Researcher: A lone tryptophan sits among several aromatic side chains at the site on our target, an Apple domain-containing protein from Roseobacteraceae. The binder is a helical minibinder of 91 residues.

Target: MTQKPCYGTMFPETLGGGADNGTVTGKVFGYDTVPRGLAGPKRTPNVDTKEWEECLKCEAFDSCYKLSSAKFTLLTAIDGPIQT

Starting binder: SSLERREKMLKVFLKVFQAILDARDEYQQTGDKEKVDKYIDKIKDKIKESFDELIKEDEDEDEEELEEARKQYSFLLEFVEQFQKIINLLN

In silico complex, binder last:
Amino acid sequence: MTQKPCYGTMFPETLGGGADNGTVTGKVFGYDTVPRGLAGPKRTPNVDTKEWEECLKCEAFDSCYKLSSAKFTLLTAIDGPIQT
Amino acid sequence: SSLERREKMLKVFLKVFQAILDARDEYQQTGDKEKVDKYIDKIKDKIKESFDELIKEDEDEDEEELEEARKQYSFLLEFVEQFQKIINLLN
Repeated sequence: MTQKPCYGTMFPETLGGGADNGTVTGKVFGYDTVPRGLAGPKRTPNVDTKEWEECLKCEAFDSCYKLSSAKFTLLTAIDGPIQT
Repeated sequence: SSLERREKMLKVFLKVFQAILDARDEYQQTGDKEKVDKYIDKIKDKIKESFDELIKEDEDEDEEELEEARKQYSFLLEFVEQFQKIINLLN
């Protein structure tokens, strides 16, 4: 099966820069970073419903979603090291 | 009804996505694997509760639509479990 150019890109591939305003977007899912005053910045997820519905129709959806989500979860887990 | 179900599923997914972002921020700030692990377990419980309520509301609906919903909830659980596994591997 030939993979489409968008394969594995449903989620953002970077977490963005600082804590200020910013939008990070994958093919389908993304989030906005907005200031929240004393509580620090808030990250609000969003979804492109047209792209979601197109991905649901894709023959490769199952593997694409699994790869996309695995890449994002790994990114969120290792980006920003936690010292013990 | 089918359209409404898909919109409800997407809202649940966004709440789960938000919860993963919150869990990541908590882990990054504290490094407390046990706290994050318990939080993720609660998220998994909420996903299962959301699915149970969806089935209860639409139990007379198209069998094919219920199977699609079950598949999407399975993806949500897998997403959360992947994050949990990765956090537990980090030291």

Modeller: The binder lays helix 1 and helix 3 across that site. All the structures and outcomes here come from prediction rather than measurement, so real binding may differ.

Researcher: Does Q28R+L76M reduce the binder's predicted hold on the target?

Modeller: No, the modelled hold becomes firmer, and both substitutions enter the parent sequence. Q28, on helix 1, only grazes the target. Arginine forms a salt bridge with target D79, hydrogen-bonds to the G80 backbone and packs on I82, despite the like charge of target R43 nearby. M76, on helix 3, makes no lasting contact, so arginine is the likelier cause, though it isn't tested alone.

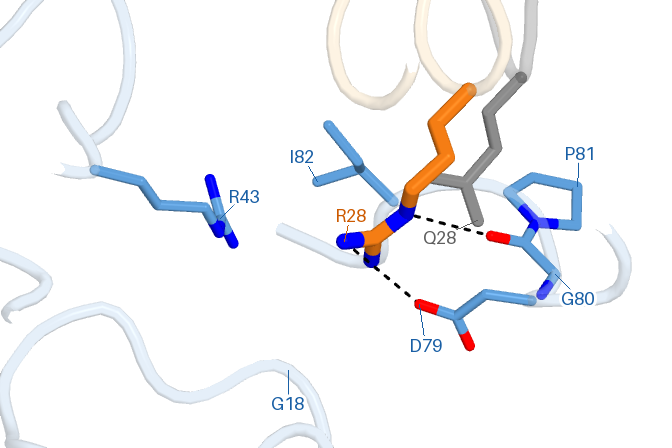
Q28R near target R43, D79, G80 and I82, with the old side chain gray, the new one orange and target residues blue. Each close-up shows one of several predicted models, with close polar atoms joined by dashes; only those that persist from model to model count as bonds in the text.

Researcher: True or false: F79S would outperform the parent sequence in predicted binding.

Modeller: False, it would underperform. Binder F79, on helix 3, packs against target F11, S69, F72 and T73. With serine there is no reliable placement of the binder, perhaps because so small and polar a side chain leaves that patch unfilled.

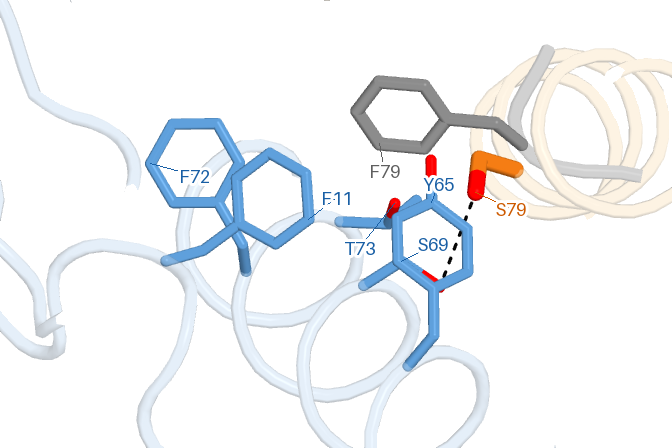
F79S beside target F11, S69, F72 and T73.

Researcher: Does F79Y+L90I enhance predicted binding?

Modeller: No, it is essentially unaltered, so the parent sequence stays. Tyrosine keeps a ring against target F11 and S69 but loses F72 and T73. Near the binder's tail, isoleucine keeps the leucine's contact with target A77 and drops I78. These conservative substitutions seem tolerated together.

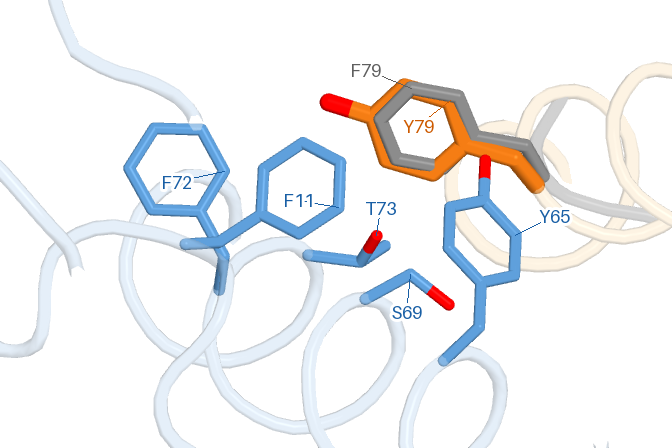
F79Y beside target F11, S69, F72 and T73.

Researcher: In what direction, if any, would L54V move predicted binding?

Modeller: It stays about where it is. Position 54 lies on helix 2, where neither leucine nor valine keeps contact with the target. Valine isn't adopted.

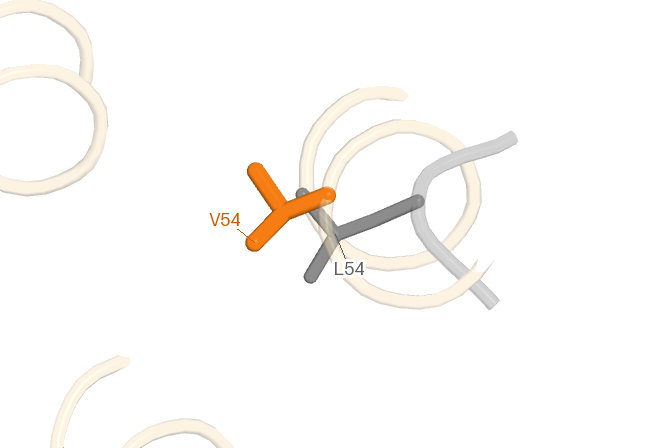
L54V, with no target residue close enough to be drawn.

Researcher: Does L14S+F79V weaken the modelled hold?

Modeller: Yes, the predicted hold is reduced. In the parent sequence, L14 on helix 1 packs on target V47, while F79 meets target F11 and F72. Shrinking both removes hydrophobic bulk from each contacting helix, which may be why the binder's position becomes uncertain. Their separate costs are unknown.

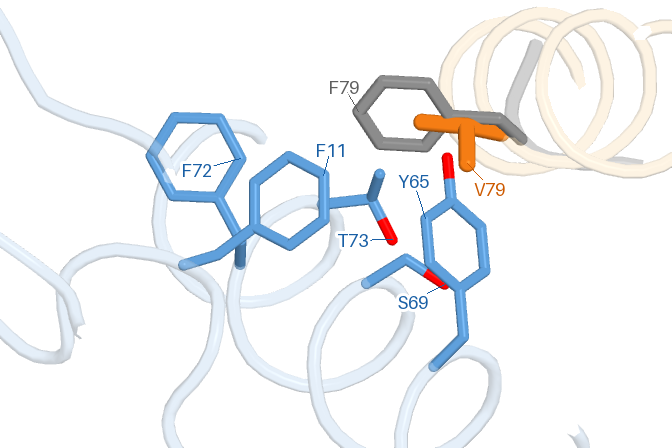
F79V near target F11, S69, F72 and T73.

Researcher: True or false: F13W+D25Q would beat the parent sequence in computed binding.

Modeller: False, it would fall short. On helix 1, F13 sits against target F11, F29 and Y65, and D25 forms a salt bridge with target R43. This design yields no trustworthy arrangement. Tryptophan might crowd the aromatic pocket, and glutamine gives up the charge, but I can't separate the effects.

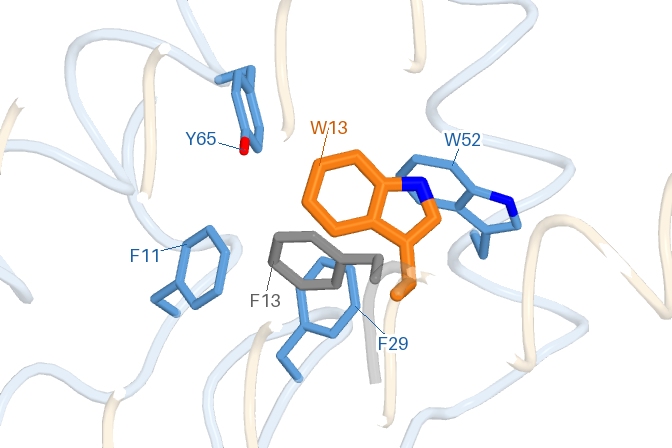
F13W among target F11, F29, W52 and Y65.

Researcher: Does F13H improve predicted binding?

Modeller: Yes, by a large margin, and it joins the parent sequence. Histidine keeps the phenylalanine's packing on target F29 and Y65, gives up F11, reaches W52 and hydrogen-bonds to Y65. This single substitution suggests that a compact, polar ring suits the pocket, where tyrosine and tryptophan offer polar groups as well as flat faces.

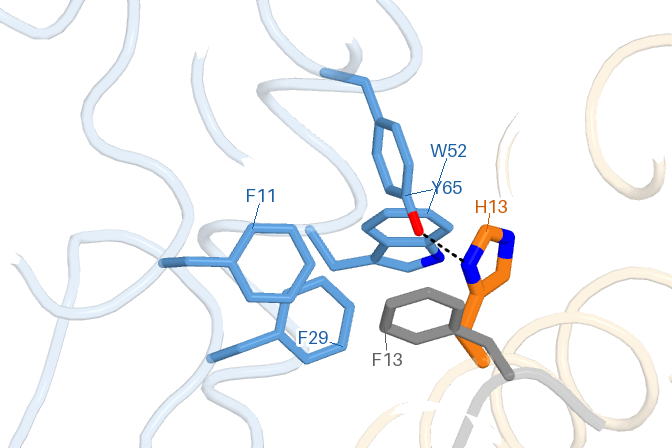
F13H among target F11, F29, W52 and Y65.

Researcher: Which way would Y27F shift predicted binding?

Modeller: Neither way, to any clear degree. Both rings pack from helix 1 onto target P81, so the hydroxyl appears to add little. The parent sequence keeps tyrosine.

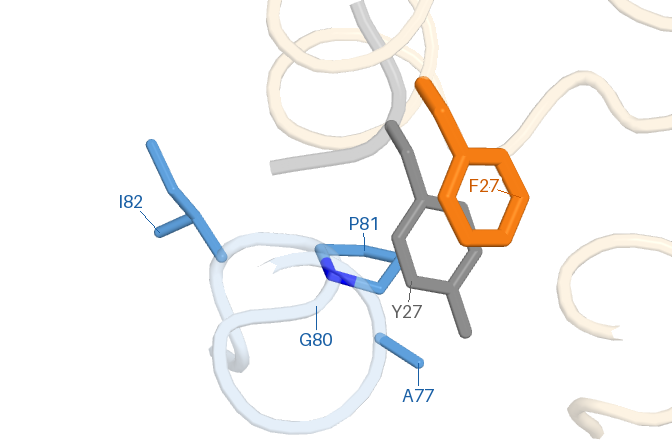
Y27F near target G80, P81 and I82.

Researcher: Does H13M+R24L loosen the predicted hold?

Modeller: Yes, the modelled hold is weaker. Methionine still touches target F29, W52 and Y65, but without a ring or the hydrogen bond. Further along helix 1, leucine keeps the arginine's packing on target L15 and T76 and adds A77, but forfeits the salt bridge with D79. Either loss could be responsible.

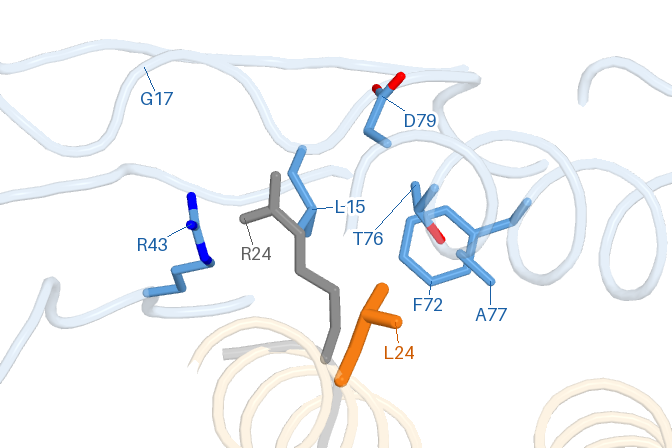
R24L near target L15, R43, T76, A77 and D79.

Researcher: True or false: H13M+F75Y would outdo the parent sequence in predicted binding.

Modeller: False, it would do far worse. Methionine now loses target W52 as well as the hydrogen bond to Y65. On helix 3, tyrosine keeps the phenylalanine's contacts with target F61 and Y65, loses K66 and hydrogen-bonds to D62, while binder K71 loses its salt bridge to that same aspartate. The hydroxyl may compete for D62, though methionine could also account for the drop.

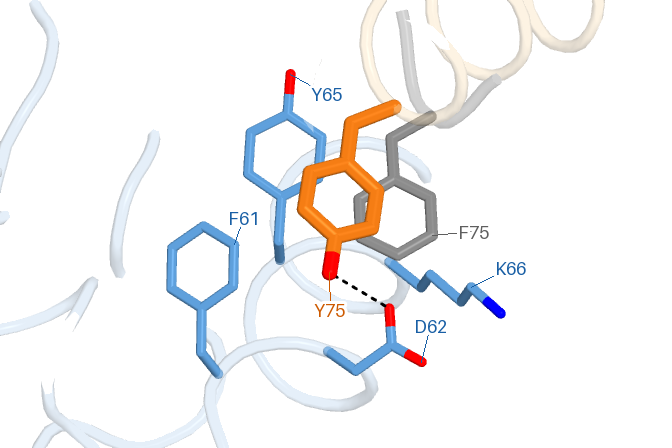
F75Y beside target F61, D62, Y65 and K66.

Researcher: Does L14M+F17I enhance computed binding?

Modeller: No, it reduces it. Methionine keeps the leucine's contact with target V47 and trades F29 for P45 and N46. Binder F17, on helix 1, spreads over target F11, P12, F29, G30, P45 and F72, and isoleucine lets go of P12 and G30. A branched side chain may cover that broad surface less well than a ring, but neither substitution is isolated.

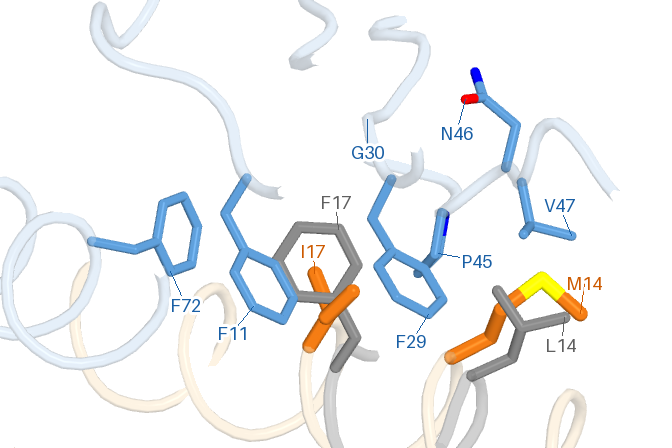
F17I and L14M near target F11, F29, G30, P45, V47 and F72.

Researcher: In what direction would D25G+E78N move predicted binding?

Modeller: It roughly stays put, and neither is kept. Glycine removes the salt bridge with target R43, and asparagine on helix 3 loses a faint contact with target K66. Those charges seem dispensable, although binder L21 now packs on R43 and may compensate.

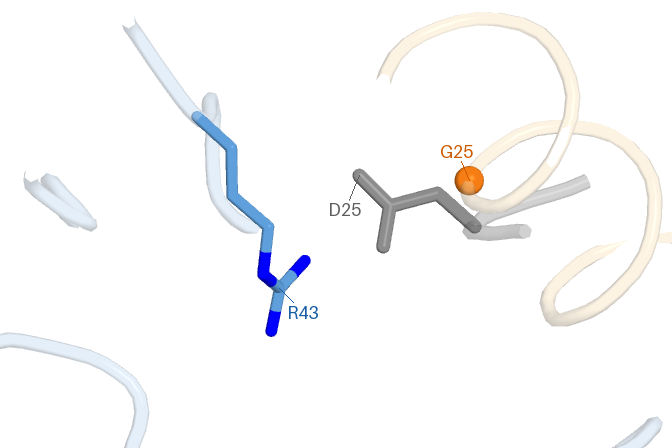
D25G beside target R43.

Researcher: Does K71R+F79W reduce the modelled hold?

Modeller: No, the predicted hold is about the same, so the parent sequence stands. Arginine, on helix 3, preserves the salt bridge with target D62. Tryptophan retains target F11 and S69, loses F72, and hydrogen-bonds to T73 and the S69 backbone. There seems to be room for a bigger ring, but the added bonds bring no net gain in this pair.

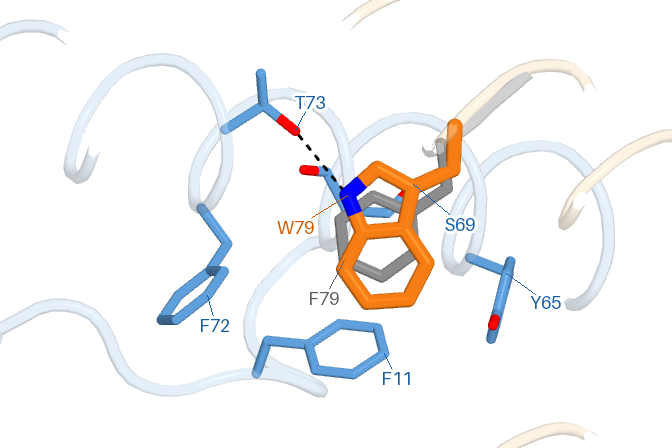
F79W beside target F11, S69, F72 and T73.

Researcher: True or false: H13V+F79M would surpass the parent sequence in predicted binding.

Modeller: False, it would fall far behind. Valine touches only target F29, losing W52 and Y65. Methionine keeps target F11 and S69 but loses F72. Tryptophan loses F72 too without evident harm, so I suspect the underfilled pocket at binder position 13, though both rings disappear at once.

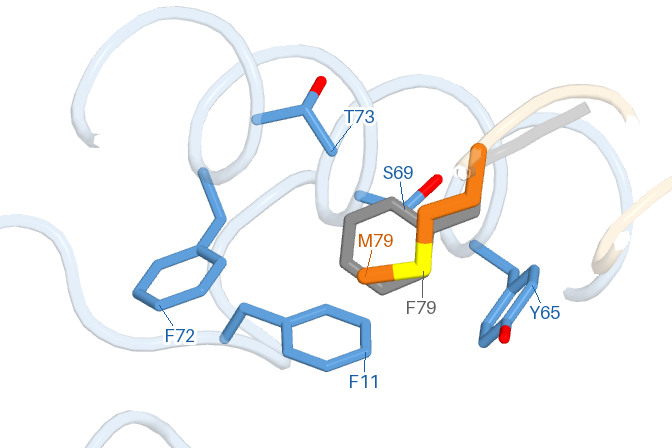
F79M beside target F11, S69, F72 and T73.

Researcher: Does I20K+F75L strengthen predicted binding?

Modeller: Yes, it does, and both are carried forward. I20, on helix 1, just brushes target F72, whereas the longer lysine packs on T73 and hydrogen-bonds to T76. Leucine keeps the phenylalanine's contacts with target F61, Y65 and K66, losing D62. Lysine's reach to the threonines may help, but the credit belongs to the pair. Binder H13 also loses its hydrogen bond to target Y65, so that bond is probably not histidine's whole advantage.

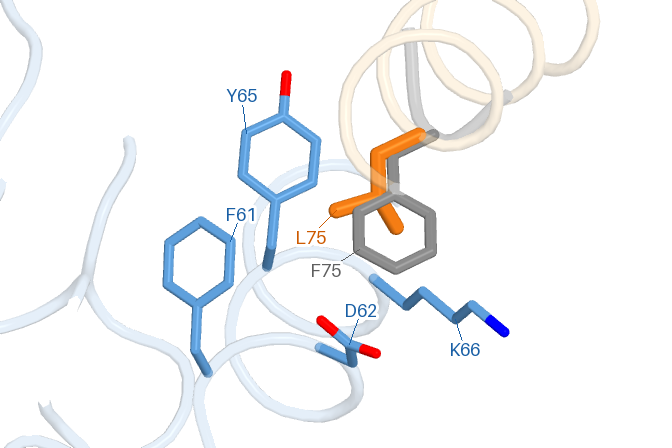
F75L beside target F61, D62, Y65 and K66.

Researcher: Where would R6Y+Q29E take predicted binding?

Modeller: Sharply downward. R6, early in helix 1, forms a salt bridge with target E53 that tyrosine cannot make. At the helix's other end, Q29 hardly reaches target I82, and glutamate adds negative charge in the region of target D79. Either could matter, but the predicted complex is too uncertain to show which.

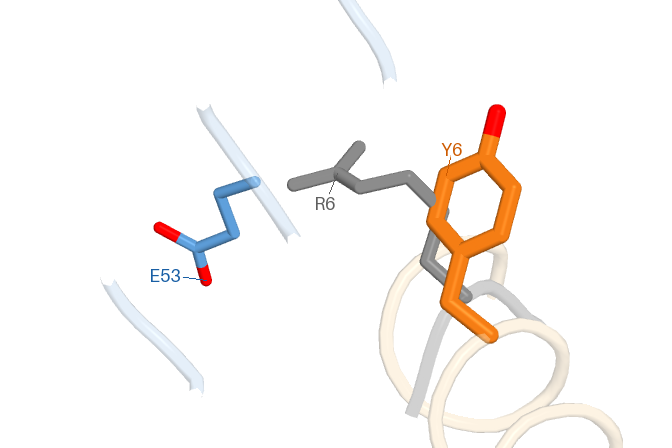
R6Y beside target E53.

Researcher: Does Q18M+Q82N lessen the predicted hold?

Modeller: Yes, the modelled hold is reduced. Q18, on helix 1, hydrogen-bonds to the backbone of target R43 and packs on P45. Methionine packs along R43, T44 and P45 but loses that bond. On helix 3, Q82 rests on target A70 and T73, while the shorter asparagine only skims T73.

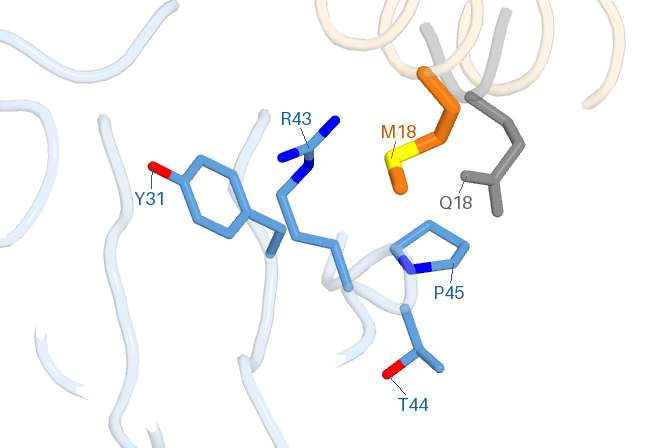
Q18M near target Y31, R43, T44 and P45.

Researcher: True or false: Q18M alone would outperform the parent sequence in predicted binding.

Modeller: False, it would underperform, even with Q82 intact. The backbone hydrogen bond is again missing, and binder F17 and L21 both lose target P45. The exposed edge of this target strand seems to prefer a polar partner to extra hydrophobic packing.

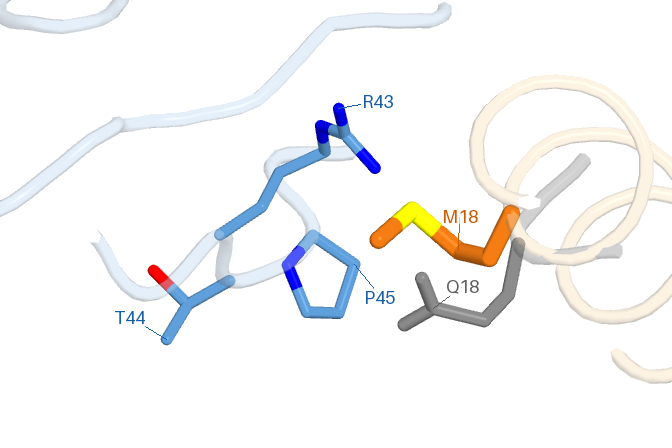
Q18M beside target R43, T44 and P45.

Researcher: Which design is best overall?

Modeller: The one carrying F13H+I20K+Q28R+F75L+L76M. Its predicted binding is far better than the starting binder's, and its interface is modelled with confidence.

Final binder: SSLERREKMLKVHLKVFQAKLDARDEYRQTGDKEKVDKYIDKIKDKIKESFDELIKEDEDEDEEELEEARKQYSLMLEFVEQFQKIINLLN

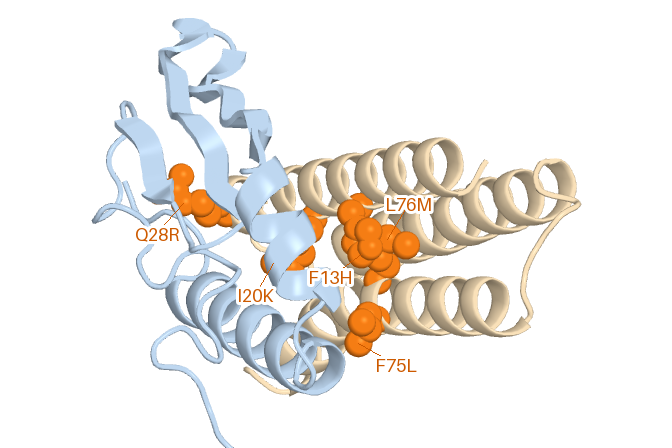
The final complex, with the target pale blue, the binder pale orange and side chains that differ from the start as orange spheres.

Researcher: What does this target want from a binder?

Modeller: The predictions favor histidine at binder position 13, against target F29, W52 and Y65, glutamine at 18 for the target's R43 backbone, and an aromatic ring at 79 beside target F11. Those preferences have support from single substitutions.

Less directly, they favor hydrophobic packing from binder L14, F17 and L75, lysine at 20 reaching target T76, and arginines at 6, 24 and 28, the first facing target E53 and the others D79. Binder positions 25, 27, 54 and 78 look more forgiving.

The predictions argue against serine at 79 and methionine at 18. With less certainty, they discourage tryptophan, methionine or valine at 13, tyrosine at 75, and giving up the arginines' salt bridges.